# Design review: a nanobody against a UPF0033 domain-containing protein

The target is a UPF0033 domain-containing protein from Magnetococcus, and the sequence shown may be a single domain of it.

Target sequence: MTTQFALDHITPDHSVDASNLLCPMPILKAESAMMEVKRGGVLEVRATDRGITKDLPAWSDVNGHQFLGFKEEGNLFIGLVRKG

The binder is a nanobody (VHH) of 119 residues, numbered sequentially along the chain shown rather than by an antibody scheme.

Starting binder sequence: QVQLVESGGGLVQAGGSLRLSCAASGITSRIAFMGWYRQAPGKERELVAGIFRRGGRRYYADSVKGRFTISRDNAKNTVYLQMNSLKPEDTAVYYCAAILRTPNLDDYWGQGTQVTVSS

Predicted complex (target, then binder):
Amino acid sequence: MTTQFALDHITPDHSVDASNLLCPMPILKAESAMMEVKRGGVLEVRATDRGITKDLPAWSDVNGHQFLGFKEEGNLFIGLVRKG
Amino acid sequence: QVQLVESGGGLVQAGGSLRLSCAASGITSRIAFMGWYRQAPGKERELVAGIFRRGGRRYYADSVKGRFTISRDNAKNTVYLQMNSLKPEDTAVYYCAAILRTPNLDDYWGQGTQVTVSS
Repeated sequence: MTTQFALDHITPDHSVDASNLLCPMPILKAESAMMEVKRGGVLEVRATDRGITKDLPAWSDVNGHQFLGFKEEGNLFIGLVRKG
Repeated sequence: QVQLVESGGGLVQAGGSLRLSCAASGITSRIAFMGWYRQAPGKERELVAGIFRRGGRRYYADSVKGRFTISRDNAKNTVYLQMNSLKPEDTAVYYCAAILRTPNLDDYWGQGTQVTVSS
């Protein structure tokens, strides 16, 4: 997992807002948004459902992506995933 | 359009097992997610278990982990929910749902099947 300092220096290539949505919607939105990202690029996923902290890493692993980590801003979870 | 047909509900004693089936028909190639939701009287509908089409990843609510198993038969476009070690709190109407890989993530639902777990 990438350190907090390294996460702050990553500029995502695309961002998807899944705030106020429950499982499975944040993952499905992430899946759709990742189609717009080039291999090696970074997708940012914004969600408020705590389940994203388990779902996004698992989704990344199964799909051959690299989960980079989460940042938190209030009740918002901001996940970063590099497209494999 | 997708049509969903559920089966397998019923009355069972606590500690018992049931297997629910959900057969999908229609334009099933666009299904991104299939899952089982449940709703008890006076409560909100909750996702119990689901399968993502891409990668075959499975989701389970914490309340059912270790007791319920979701599986998929791609040849029949059917998902199954094996429910073991059933508890009275599992009593609910169980709905099958499919969410499509469309811009709006359109969803389709079955009519529901009652599961009643007696003590």

Structures and outcomes alike are computed, not measured: each change in binding reflects how favorably a structure prediction model rated that candidate's interface.

## The site

The target presents a mostly helical surface. Cys23 and Pro24 lie in a loop, followed by helical Met25, Ile27, Leu28, Lys29, Glu31, Ser32 and Met35. A second helical stretch supplies Lys54, Asp55, Ala58, Trp59, Val62 and Asn63. The surface is therefore greasy, with charges around it.

In the starting binder, Phe33 (CDR1), Phe52 (CDR2) and Ile99 (CDR3) covered target Pro24 and Leu28, with Phe52 also reaching Ile27. Leu105 (CDR3) met Met25, Leu28 and Lys29. Framework Leu47 and CDR2 Tyr59 touched Cys23. Arg54 and Arg101 formed salt bridges with Glu31, and Arg57 formed one with Asp55. Framework Lys65 sat near target Lys54, an unhelpful pairing of like charges.

## Leu105Phe

This change was in CDR3, where the binder's Leu105 lay against target Met25, Leu28 and Lys29.

The Leu105Phe candidate's predicted affinity for the target increased, and it became the new template. Phe105 kept all three neighbors, while Arg54 elsewhere in the binder lost its salt bridge with Glu31. The larger, aromatic side chain probably offers more nonpolar surface to Met25 and Leu28.

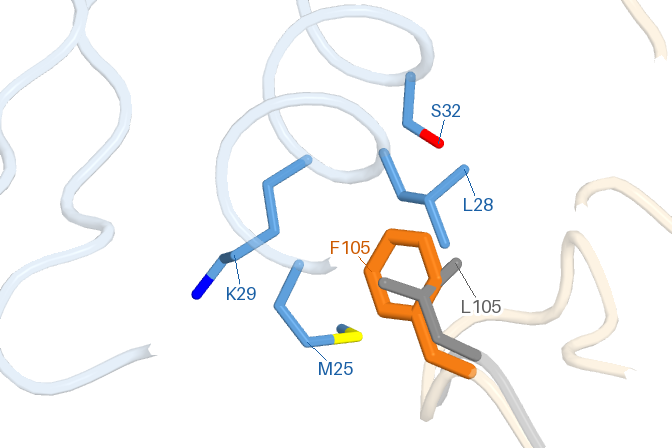
Close-up of Leu105Phe, with the old side chain in gray, the new one in orange and target residues Met25, Leu28, Lys29 and Ser32 in blue. Only one of the repeated predictions is pictured each time, with dashes for its possible hydrogen bonds; only those that persist from model to model count as bonds in the text.

## Tyr59Met

Tyr59, in CDR2, rested on target Cys23. Here it alone was replaced, by a flexible, nonpolar methionine.

For Tyr59Met, the predicted affinity change was a large loss, so the template stayed as it was. Met59 still met Cys23 and added Asp55, and binder Arg101 gained a hydrogen bond to Ser32. These contacts look no poorer than before, so they do not explain the result.

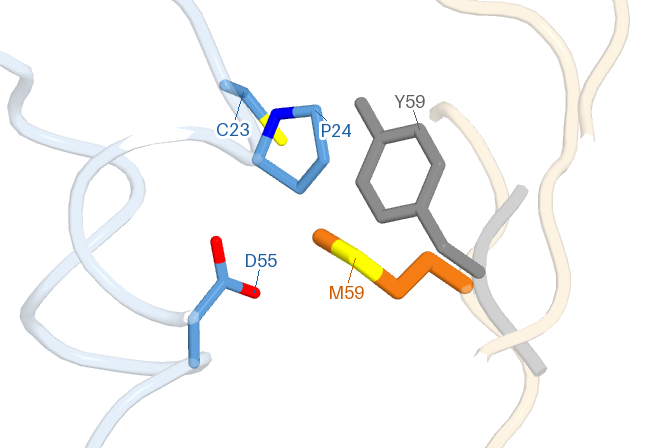
Close-up of Tyr59Met, with target residues Cys23, Pro24 and Asp55.

## Phe52Leu, Arg54Lys, Arg57Lys and Phe105Leu

Three changes fell in CDR2 and one in CDR3. Phe52 covered Pro24, Ile27 and Leu28; Arg54 lightly touched Glu31, Met35 and Asn63; Arg57 contacted Asp55 and Ala58, with a salt bridge to Asp55. Phe105 held Met25, Leu28 and Lys29.

Here is how this candidate came out: it was predicted to bind the target much worse. The template was retained. The model did not place the new side chains reliably, so no contact-based reason can be given. All four changes kept the general character of the side chain, yet their separate effects remain unknown.

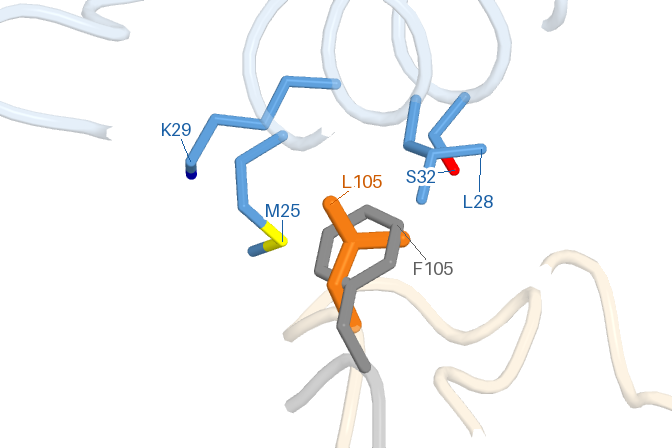
Close-up of Phe105Leu, with target residues Met25, Leu28, Lys29 and Ser32.

## Phe33Pro, Arg57Asp, Tyr59Thr and Arg101Lys

Phe33 sat on Pro24 and Leu28, and Tyr59 on Cys23. Arg57 contacted Ala58 and paired with Asp55, while Arg101 paired with Glu31.

The consequence of these four changes was severely weakened binding, as modelled, and the template did not change. The new contacts could not be resolved with confidence. One likely contributor is charge: Arg57Asp puts a negative side chain where a positive one had faced the target's negative Asp55. The combination does not show how much that mattered.

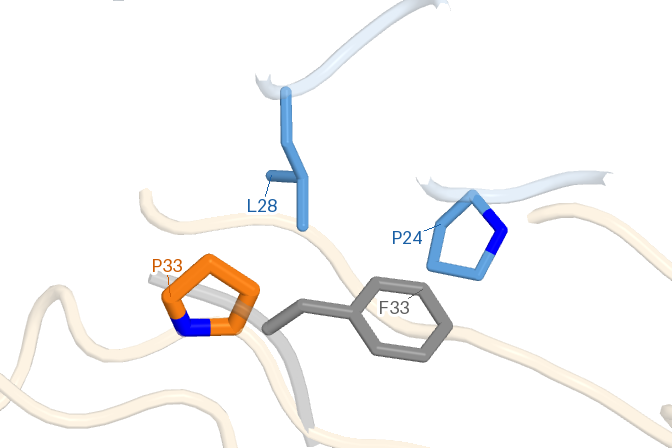
Close-up of Phe33Pro, laid onto the earlier design's pose, with target residues Pro24 and Leu28.

## Ala32Arg, Phe33Val and Arg53Leu

In CDR1, Ala32 made slight contact with Leu28, beside the fuller contacts of Phe33 with Pro24 and Leu28. Arg53, in CDR2, had no lasting contact with the target.

This candidate's predicted affinity for the target decreased sharply, leaving the template in place. Its binding pose was too uncertain to read contacts from. Valine is smaller than phenylalanine and would be expected to cover less of the Pro24 and Leu28 surface, but the other two changes may have contributed as much.

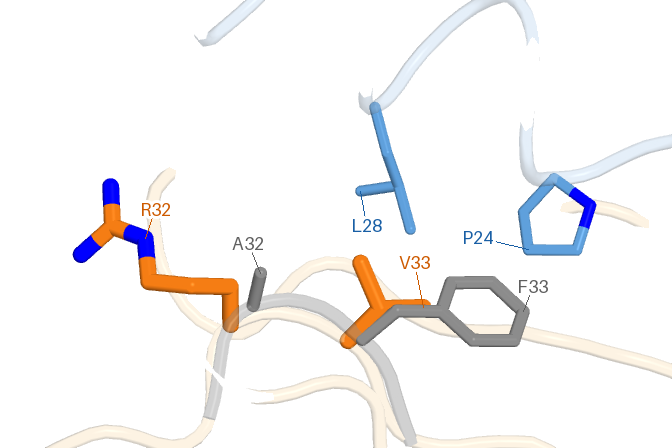
Close-up of Phe33Val and Ala32Arg, laid onto the earlier design's pose, with target residues Pro24 and Leu28.

## Phe52Tyr, Arg54Leu, Ile99Arg and Arg101Tyr

Phe52 covered Pro24, Ile27 and Leu28, and Ile99 shared Pro24 and Leu28 with it. Arg54 skimmed Glu31, Met35 and Asn63; Arg101 held its salt bridge with Glu31.

For this candidate, the predicted affinity change was a large loss, and it was not carried forward. No dependable contacts emerged for the new residues. Ile99Arg would bring charge to a nonpolar spot, while the changes at 54 and 101 remove positive charge near Glu31. Either could plausibly hurt, but they cannot be separated.

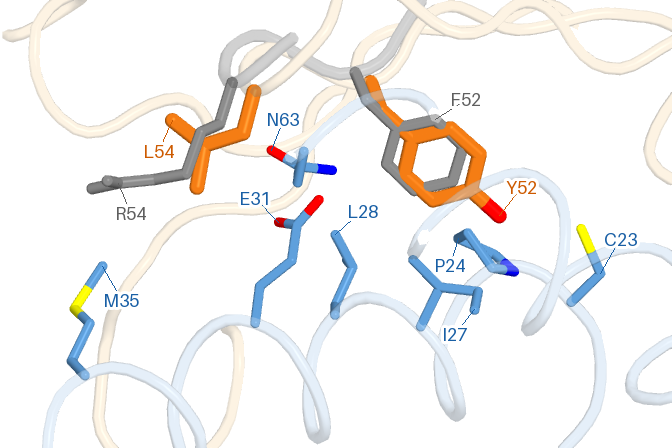
Close-up of Phe52Tyr and Arg54Leu, with target residues Cys23, Pro24, Ile27, Leu28, Glu31, Met35 and Asn63.

## Arg30Leu, Met34Arg and Arg57Tyr

Arg30 and Met34, both in CDR1, had no stable contact with the target. Arg57, in CDR2, touched Asp55 and Ala58 and formed a salt bridge with Asp55.

This candidate was predicted to bind the target better, and it became the new template. Leu30 and Arg34 still made no lasting contact. Tyr57 exchanged the salt bridge for a hydrogen bond to Asp55 and spread across Asp55, Ala58, Trp59 and Val62. An aromatic side chain with a polar hydroxyl probably suits this mixed surface, though the three changes arrived together.

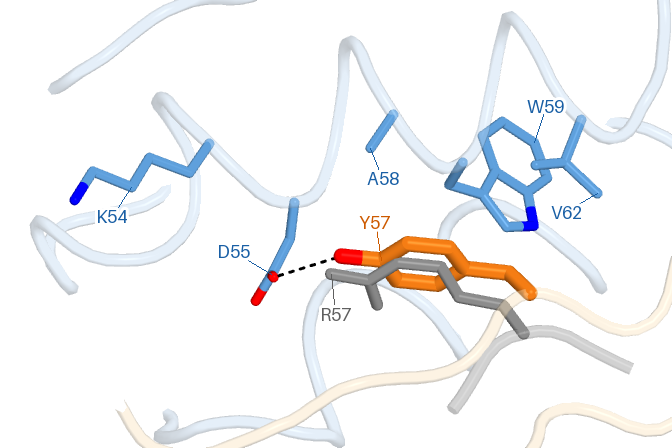
Close-up of Arg57Tyr, with target residues Lys54, Asp55, Ala58, Trp59 and Val62.

## Tyr57Arg

This single change restored the original arginine within the current template. Tyr57 had a hydrogen bond to Asp55 and contacts with Asp55, Ala58, Trp59 and Val62.

The consequence of Tyr57Arg was weakened binding, by prediction, so Tyr57 stayed in the template. Arg57 regained the salt bridge with Asp55 and still met Ala58, but lost Trp59 and Val62. The comparison isolates position 57: the charge pairing probably did not make up for the lost nonpolar contact.

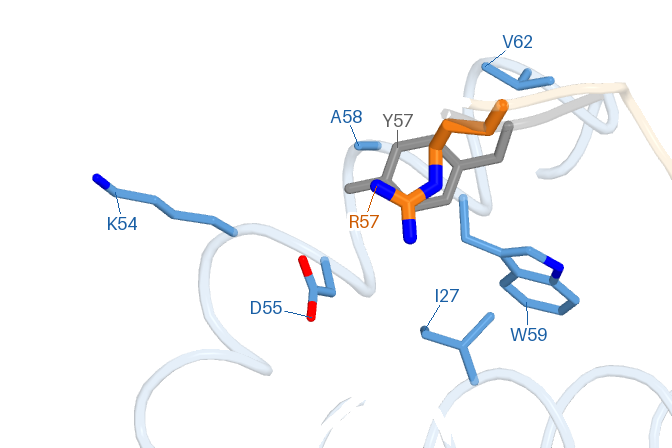
Close-up of Tyr57Arg, with target residues Ile27, Lys54, Asp55, Ala58, Trp59 and Val62.

## Arg54Ser, Tyr57Asn and Tyr59His

All three changes were in CDR2. Arg54 lightly touched Glu31 and Asn63, Tyr57 had its hydrogen bond to Asp55 and its broad contacts through Val62, and Tyr59 rested on Cys23.

This candidate's predicted affinity for the target decreased, and the template was unchanged. Ser54 gained hydrogen bonds to Asn63, one of them from its backbone. His59 kept Cys23 and gained a hydrogen bond to Asp55. Asn57, however, retained only Val62, and Arg101 lost its salt bridge with Glu31. The small, polar Asn57 probably covers the nonpolar surface less well, although the changes were not tested apart.

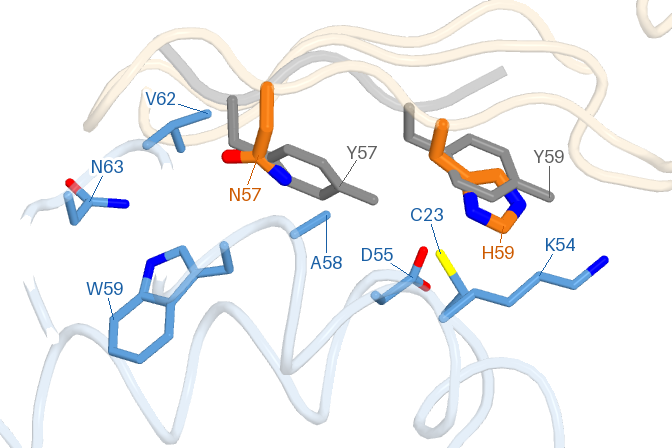
Close-up of Tyr57Asn and Tyr59His, with target residues Cys23, Lys54, Asp55, Ala58, Trp59, Val62 and Asn63.

## Phe33Tyr, Arg101Tyr and Phe105Ile

Phe33 covered Pro24 and Leu28, Arg101 formed a salt bridge with Glu31, and Phe105 met Met25, Leu28 and Lys29.

For this candidate, the predicted affinity change was a large loss; the template stood. Tyr33 kept both of its neighbors. Tyr101 made only slight contact with Glu31, and Ile105 kept Met25 alone. Losing the charge pairing and the larger aromatic at 105 may both have contributed.

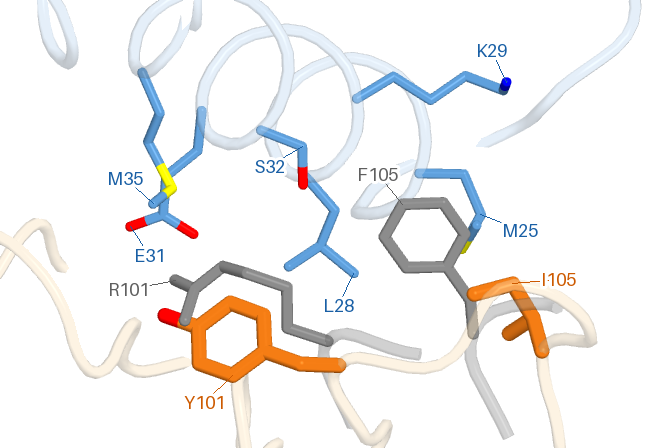
Close-up of Phe105Ile and Arg101Tyr, with target residues Met25, Leu28, Lys29, Glu31, Ser32 and Met35.

## Ala32Asn, Phe52Leu, Arg54Lys and Gly55Gln

Ala32 brushed Leu28. Phe52 covered Pro24, Ile27 and Leu28, while Arg54 had slight contacts with Glu31 and Asn63, and the binder's Gly55 with Val62 and Asn63.

This candidate was predicted to bind the target much worse, and its changes were dropped. Asn32 gained a hydrogen bond to Glu31, and Leu47 gained Pro24. Against that, Leu52 made only marginal contacts, Gln55 lost Asn63, Ile99 lost Pro24 and Arg101 lost its salt bridge. Lys54 touched the same residues as Arg54. Leucine's smaller, non-aromatic side chain probably fills the Phe52 site less well, but the share of each change is unknown.

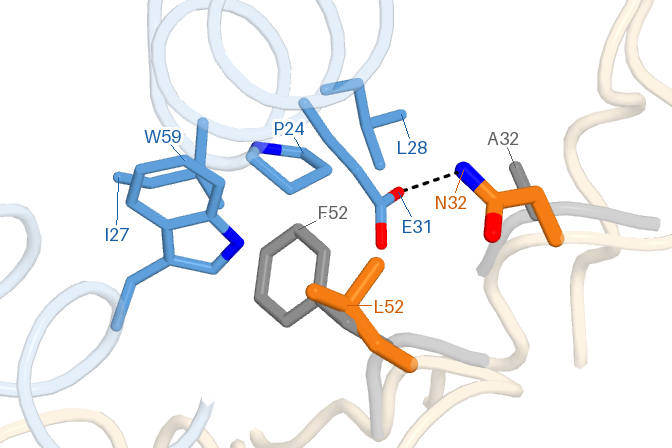
Close-up of Phe52Leu and Ala32Asn, with target residues Pro24, Ile27, Leu28, Glu31 and Trp59.

## Thr28Ile, Arg53Ser, Tyr59Met and Asp107Trp

Tyr59 again rested on Cys23. The binder's Thr28, Arg53 and Asp107 had no lasting contact with the target.

The consequence of these four changes was strengthened binding, as predicted, and the candidate became the new template. Met59 touched Cys23 and Pro24, and Trp107 reached Met25. Ile28 and Ser53 stayed out of contact, Leu47 lost Cys23 and Phe52 lost Pro24. The added nonpolar contact from Trp107 is a plausible help, but no single change can take the credit. Tyr59Met had fared badly alone in an earlier template, so its value may depend on its surroundings.

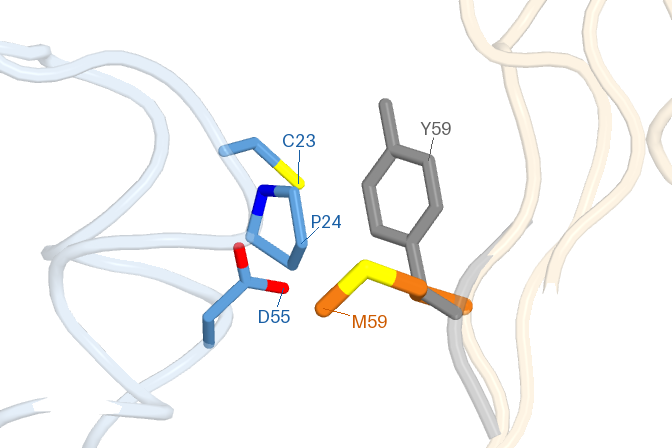
Close-up of Tyr59Met, with target residues Cys23, Pro24 and Asp55.

## Tyr57Phe, Met59Tyr and Phe105Asp

Tyr57 had its hydrogen bond to Asp55 and contacts with Asp55, Ala58, Trp59 and Val62. Met59 touched Cys23 and Pro24, and Phe105 held Met25, Leu28 and Lys29.

This candidate's predicted affinity for the target decreased, so the template was kept. Phe57 preserved the broad contacts without the hydrogen bond. Tyr59 met Cys23 and Asp55, while Leu47 regained Cys23 and Phe52 regained Pro24. Asp105 formed a salt bridge with Lys29 and kept Met25 but lost Leu28. A charged side chain is probably a poor match for that nonpolar surface, though the combination leaves this unproven.

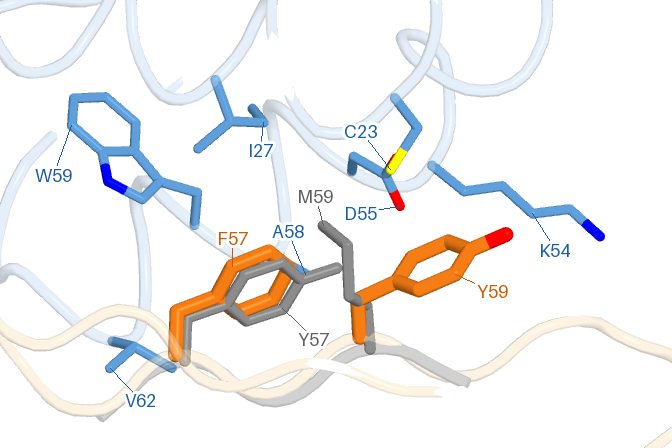
Close-up of Tyr57Phe and Met59Tyr, with target residues Cys23, Ile27, Lys54, Asp55, Ala58, Trp59 and Val62.

## Phe52His

Phe52, in CDR2, now lay against Ile27 and Leu28, and was the only residue altered.

For Phe52His, the predicted affinity change was a loss, and Phe52 was retained. His52 met the same two residues, so the contact partners do not separate the designs. The likely reason is polarity: histidine is less suited than phenylalanine to a nonpolar surface.

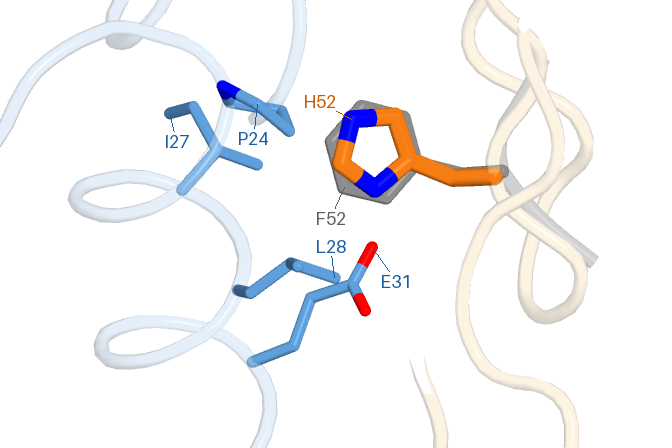
Close-up of Phe52His, with target residues Pro24, Ile27, Leu28 and Glu31.

## Phe105Pro

This was another single change, replacing the CDR3 aromatic that contacted Met25, Leu28 and Lys29.

The Phe105Pro candidate was predicted to bind the target worse, so the template kept Phe105. Pro105 held on to Met25 but lost Leu28 and Lys29. Proline's smaller side chain probably leaves more of this surface uncovered.

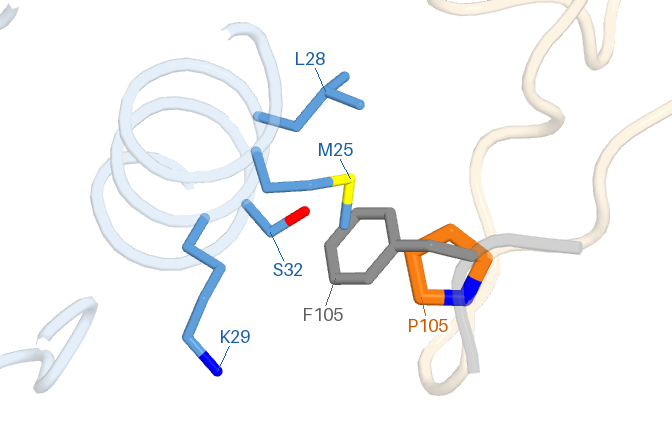
Close-up of Phe105Pro, with target residues Met25, Leu28, Lys29 and Ser32.

## Phe33Thr, Arg54Lys, Arg101Lys and Phe105Tyr

Phe33 covered Pro24 and Leu28, and Phe105 held Met25, Leu28 and Lys29. In this template Arg54 slightly touched Glu31, Met35 and Asn63, and Arg101 slightly touched Glu31 and Met35.

The consequence of these changes was severely weakened binding, as computed, and none was adopted. Tyr105 kept its three neighbors and gained a hydrogen bond to Ser32. Leu47 regained Cys23 and Phe52 regained Pro24. But Thr33 made only slight contact with Leu28, Lys54 lost Met35, and Lys101 had no lasting contact. The small, more polar Thr33 is a likely weak point, though not an isolated one.

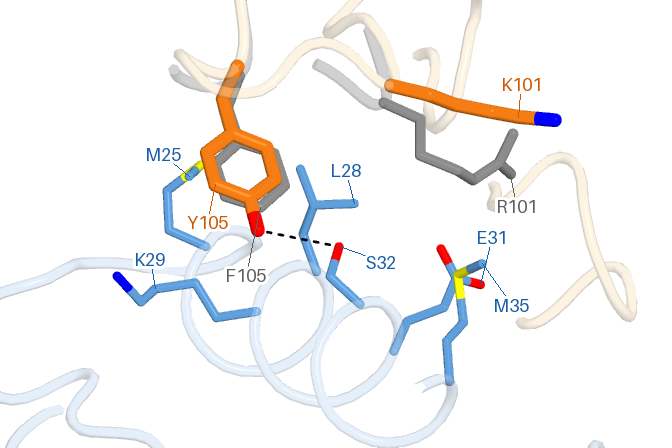
Close-up of Phe105Tyr and Arg101Lys, with target residues Met25, Leu28, Lys29, Glu31, Ser32 and Met35.

## Ala32Asp, Arg54Ser and Tyr57Phe

Ala32 lightly touched Leu28 and Glu31, and Arg54 did the same with Glu31, Met35 and Asn63. Tyr57 combined its hydrogen bond to Asp55 with contacts along Asp55, Ala58, Trp59 and Val62.

This candidate's predicted affinity for the target decreased sharply, and the template remained in force. Asp32 rested on Leu28 but stood near Glu31, Ser54 lost Met35, and Phe57 lost only the hydrogen bond. Phe52 gained contact with Glu31. Repulsion between the negative Asp32 and Glu31 probably contributed, alongside the other changes.

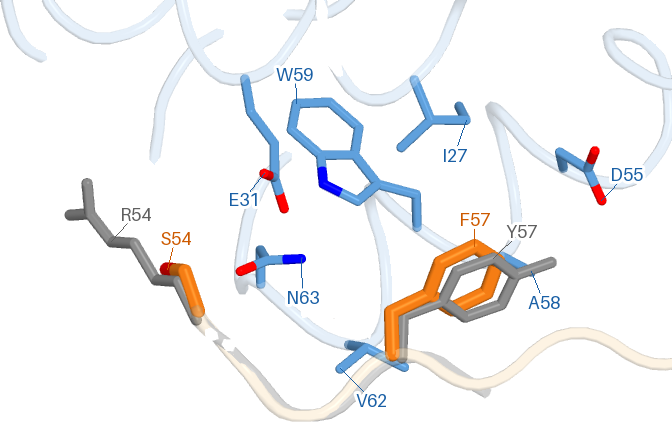
Close-up of Tyr57Phe and Arg54Ser, with target residues Ile27, Glu31, Asp55, Ala58, Trp59, Val62 and Asn63.

## Phe33Ile, Arg54Tyr, Gly55Asp and Phe105Met

Phe33 sat on Pro24 and Leu28, and Phe105 on Met25, Leu28 and Lys29. Arg54 grazed Glu31, Met35 and Asn63, and the binder's Gly55 grazed Val62 and Asn63.

For this candidate, the predicted affinity change was a large loss, and the template was not replaced. The modelled pose was too unsure to show what the new residues touched. Two aromatic residues became aliphatic ones, which may have cost nonpolar coverage, but the contacts cannot confirm it.

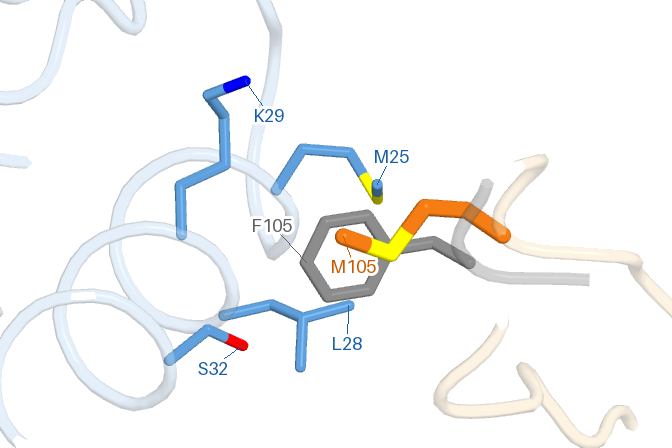
Close-up of Phe105Met, with target residues Met25, Leu28, Lys29 and Ser32.

## Phe33Trp, Arg54Lys, Tyr57Phe and Phe105Leu

Phe33 covered Pro24 and Leu28; Arg54 grazed Glu31, Met35 and Asn63. Tyr57 had its hydrogen bond to Asp55 and contacts through Val62, and Phe105 held Met25, Leu28 and Lys29.

This candidate was predicted to bind the target much worse, and the template was left alone. Trp33 kept both neighbors, and Lys54 lost Met35. Phe57 lost Asp55 entirely, and Leu105 kept only Met25. Met59 gained Ile27 and Asp55, and Trp107 gained Pro24, evidently without compensating. The smaller Leu105 and the missing Tyr57 hydroxyl are both plausible contributors.

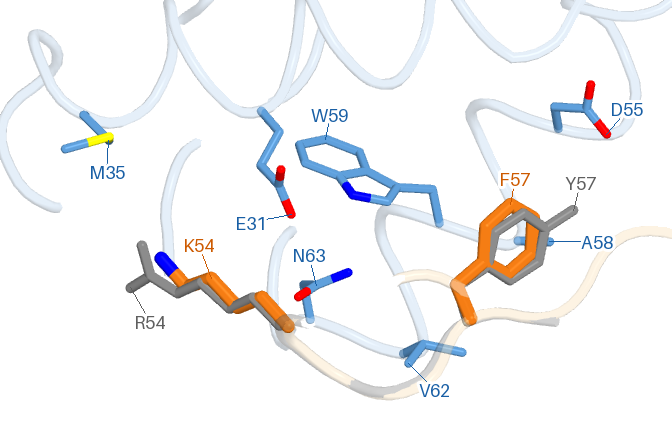
Close-up of Tyr57Phe and Arg54Lys, with target residues Glu31, Met35, Asp55, Ala58, Trp59, Val62 and Asn63.

## The final design

The best design overall is the template set by Thr28Ile, Arg53Ser, Tyr59Met and Asp107Trp, which also carries Leu105Phe, Arg30Leu, Met34Arg and Arg57Tyr. Its predicted binding is far better than the start's, and its modelled interface is confident.

Final binder sequence: QVQLVESGGGLVQAGGSLRLSCAASGIISLIAFRGWYRQAPGKERELVAGIFSRGGYRMYADSVKGRFTISRDNAKNTVYLQMNSLKPEDTAVYYCAAILRTPNFDWYWGQGTQVTVSS

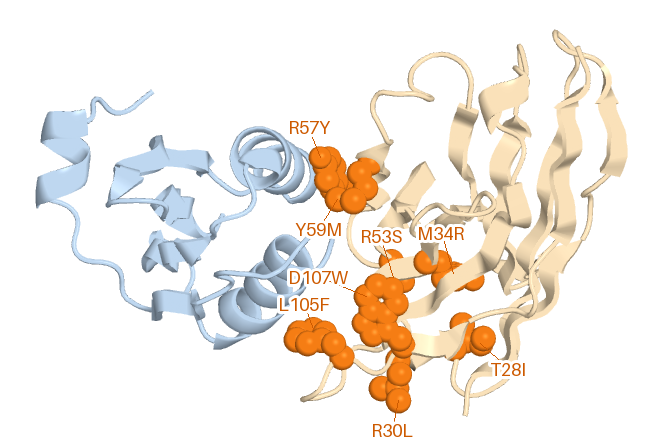
The whole final complex, with the target in pale blue, the binder in pale orange and the side chains that differ from the start as orange spheres.

## What this target wants from a binder

The predictions favor nonpolar, mostly aromatic coverage of the target's Pro24, Met25, Ile27 and Leu28. At position 105, Phe beat Leu and Pro in single-change comparisons; Asp, Ile, Tyr, Met and a return to Leu appeared only in losing groups. At 52, Phe beat His directly, while Leu and Tyr lost in company. Keeping Phe33 and Ile99 is also favored, but less certainly, since their replacements were never tested alone.

Position 57 favors Tyr, which combines contact along Ala58, Trp59 and Val62 with a hydrogen bond to Asp55. Arg was worse in a direct test. Phe and Asn also lost, but only alongside other changes.

Met59 and Trp107 belong to the best design, yet neither was shown to help by itself, and Met59 lost when introduced alone earlier. They are best kept together, in this context.

Charge needs care. Near Glu31, the predictions give reason to avoid an added negative charge at 32 and to keep Arg at 54 and 101, though every test there was mixed. Salt bridges alone are a poor guide: the final design has none to Glu31, though its framework Asp62 pairs with target Lys54. Framework Lys65 still sits near that same lysine, an untested spot for improvement.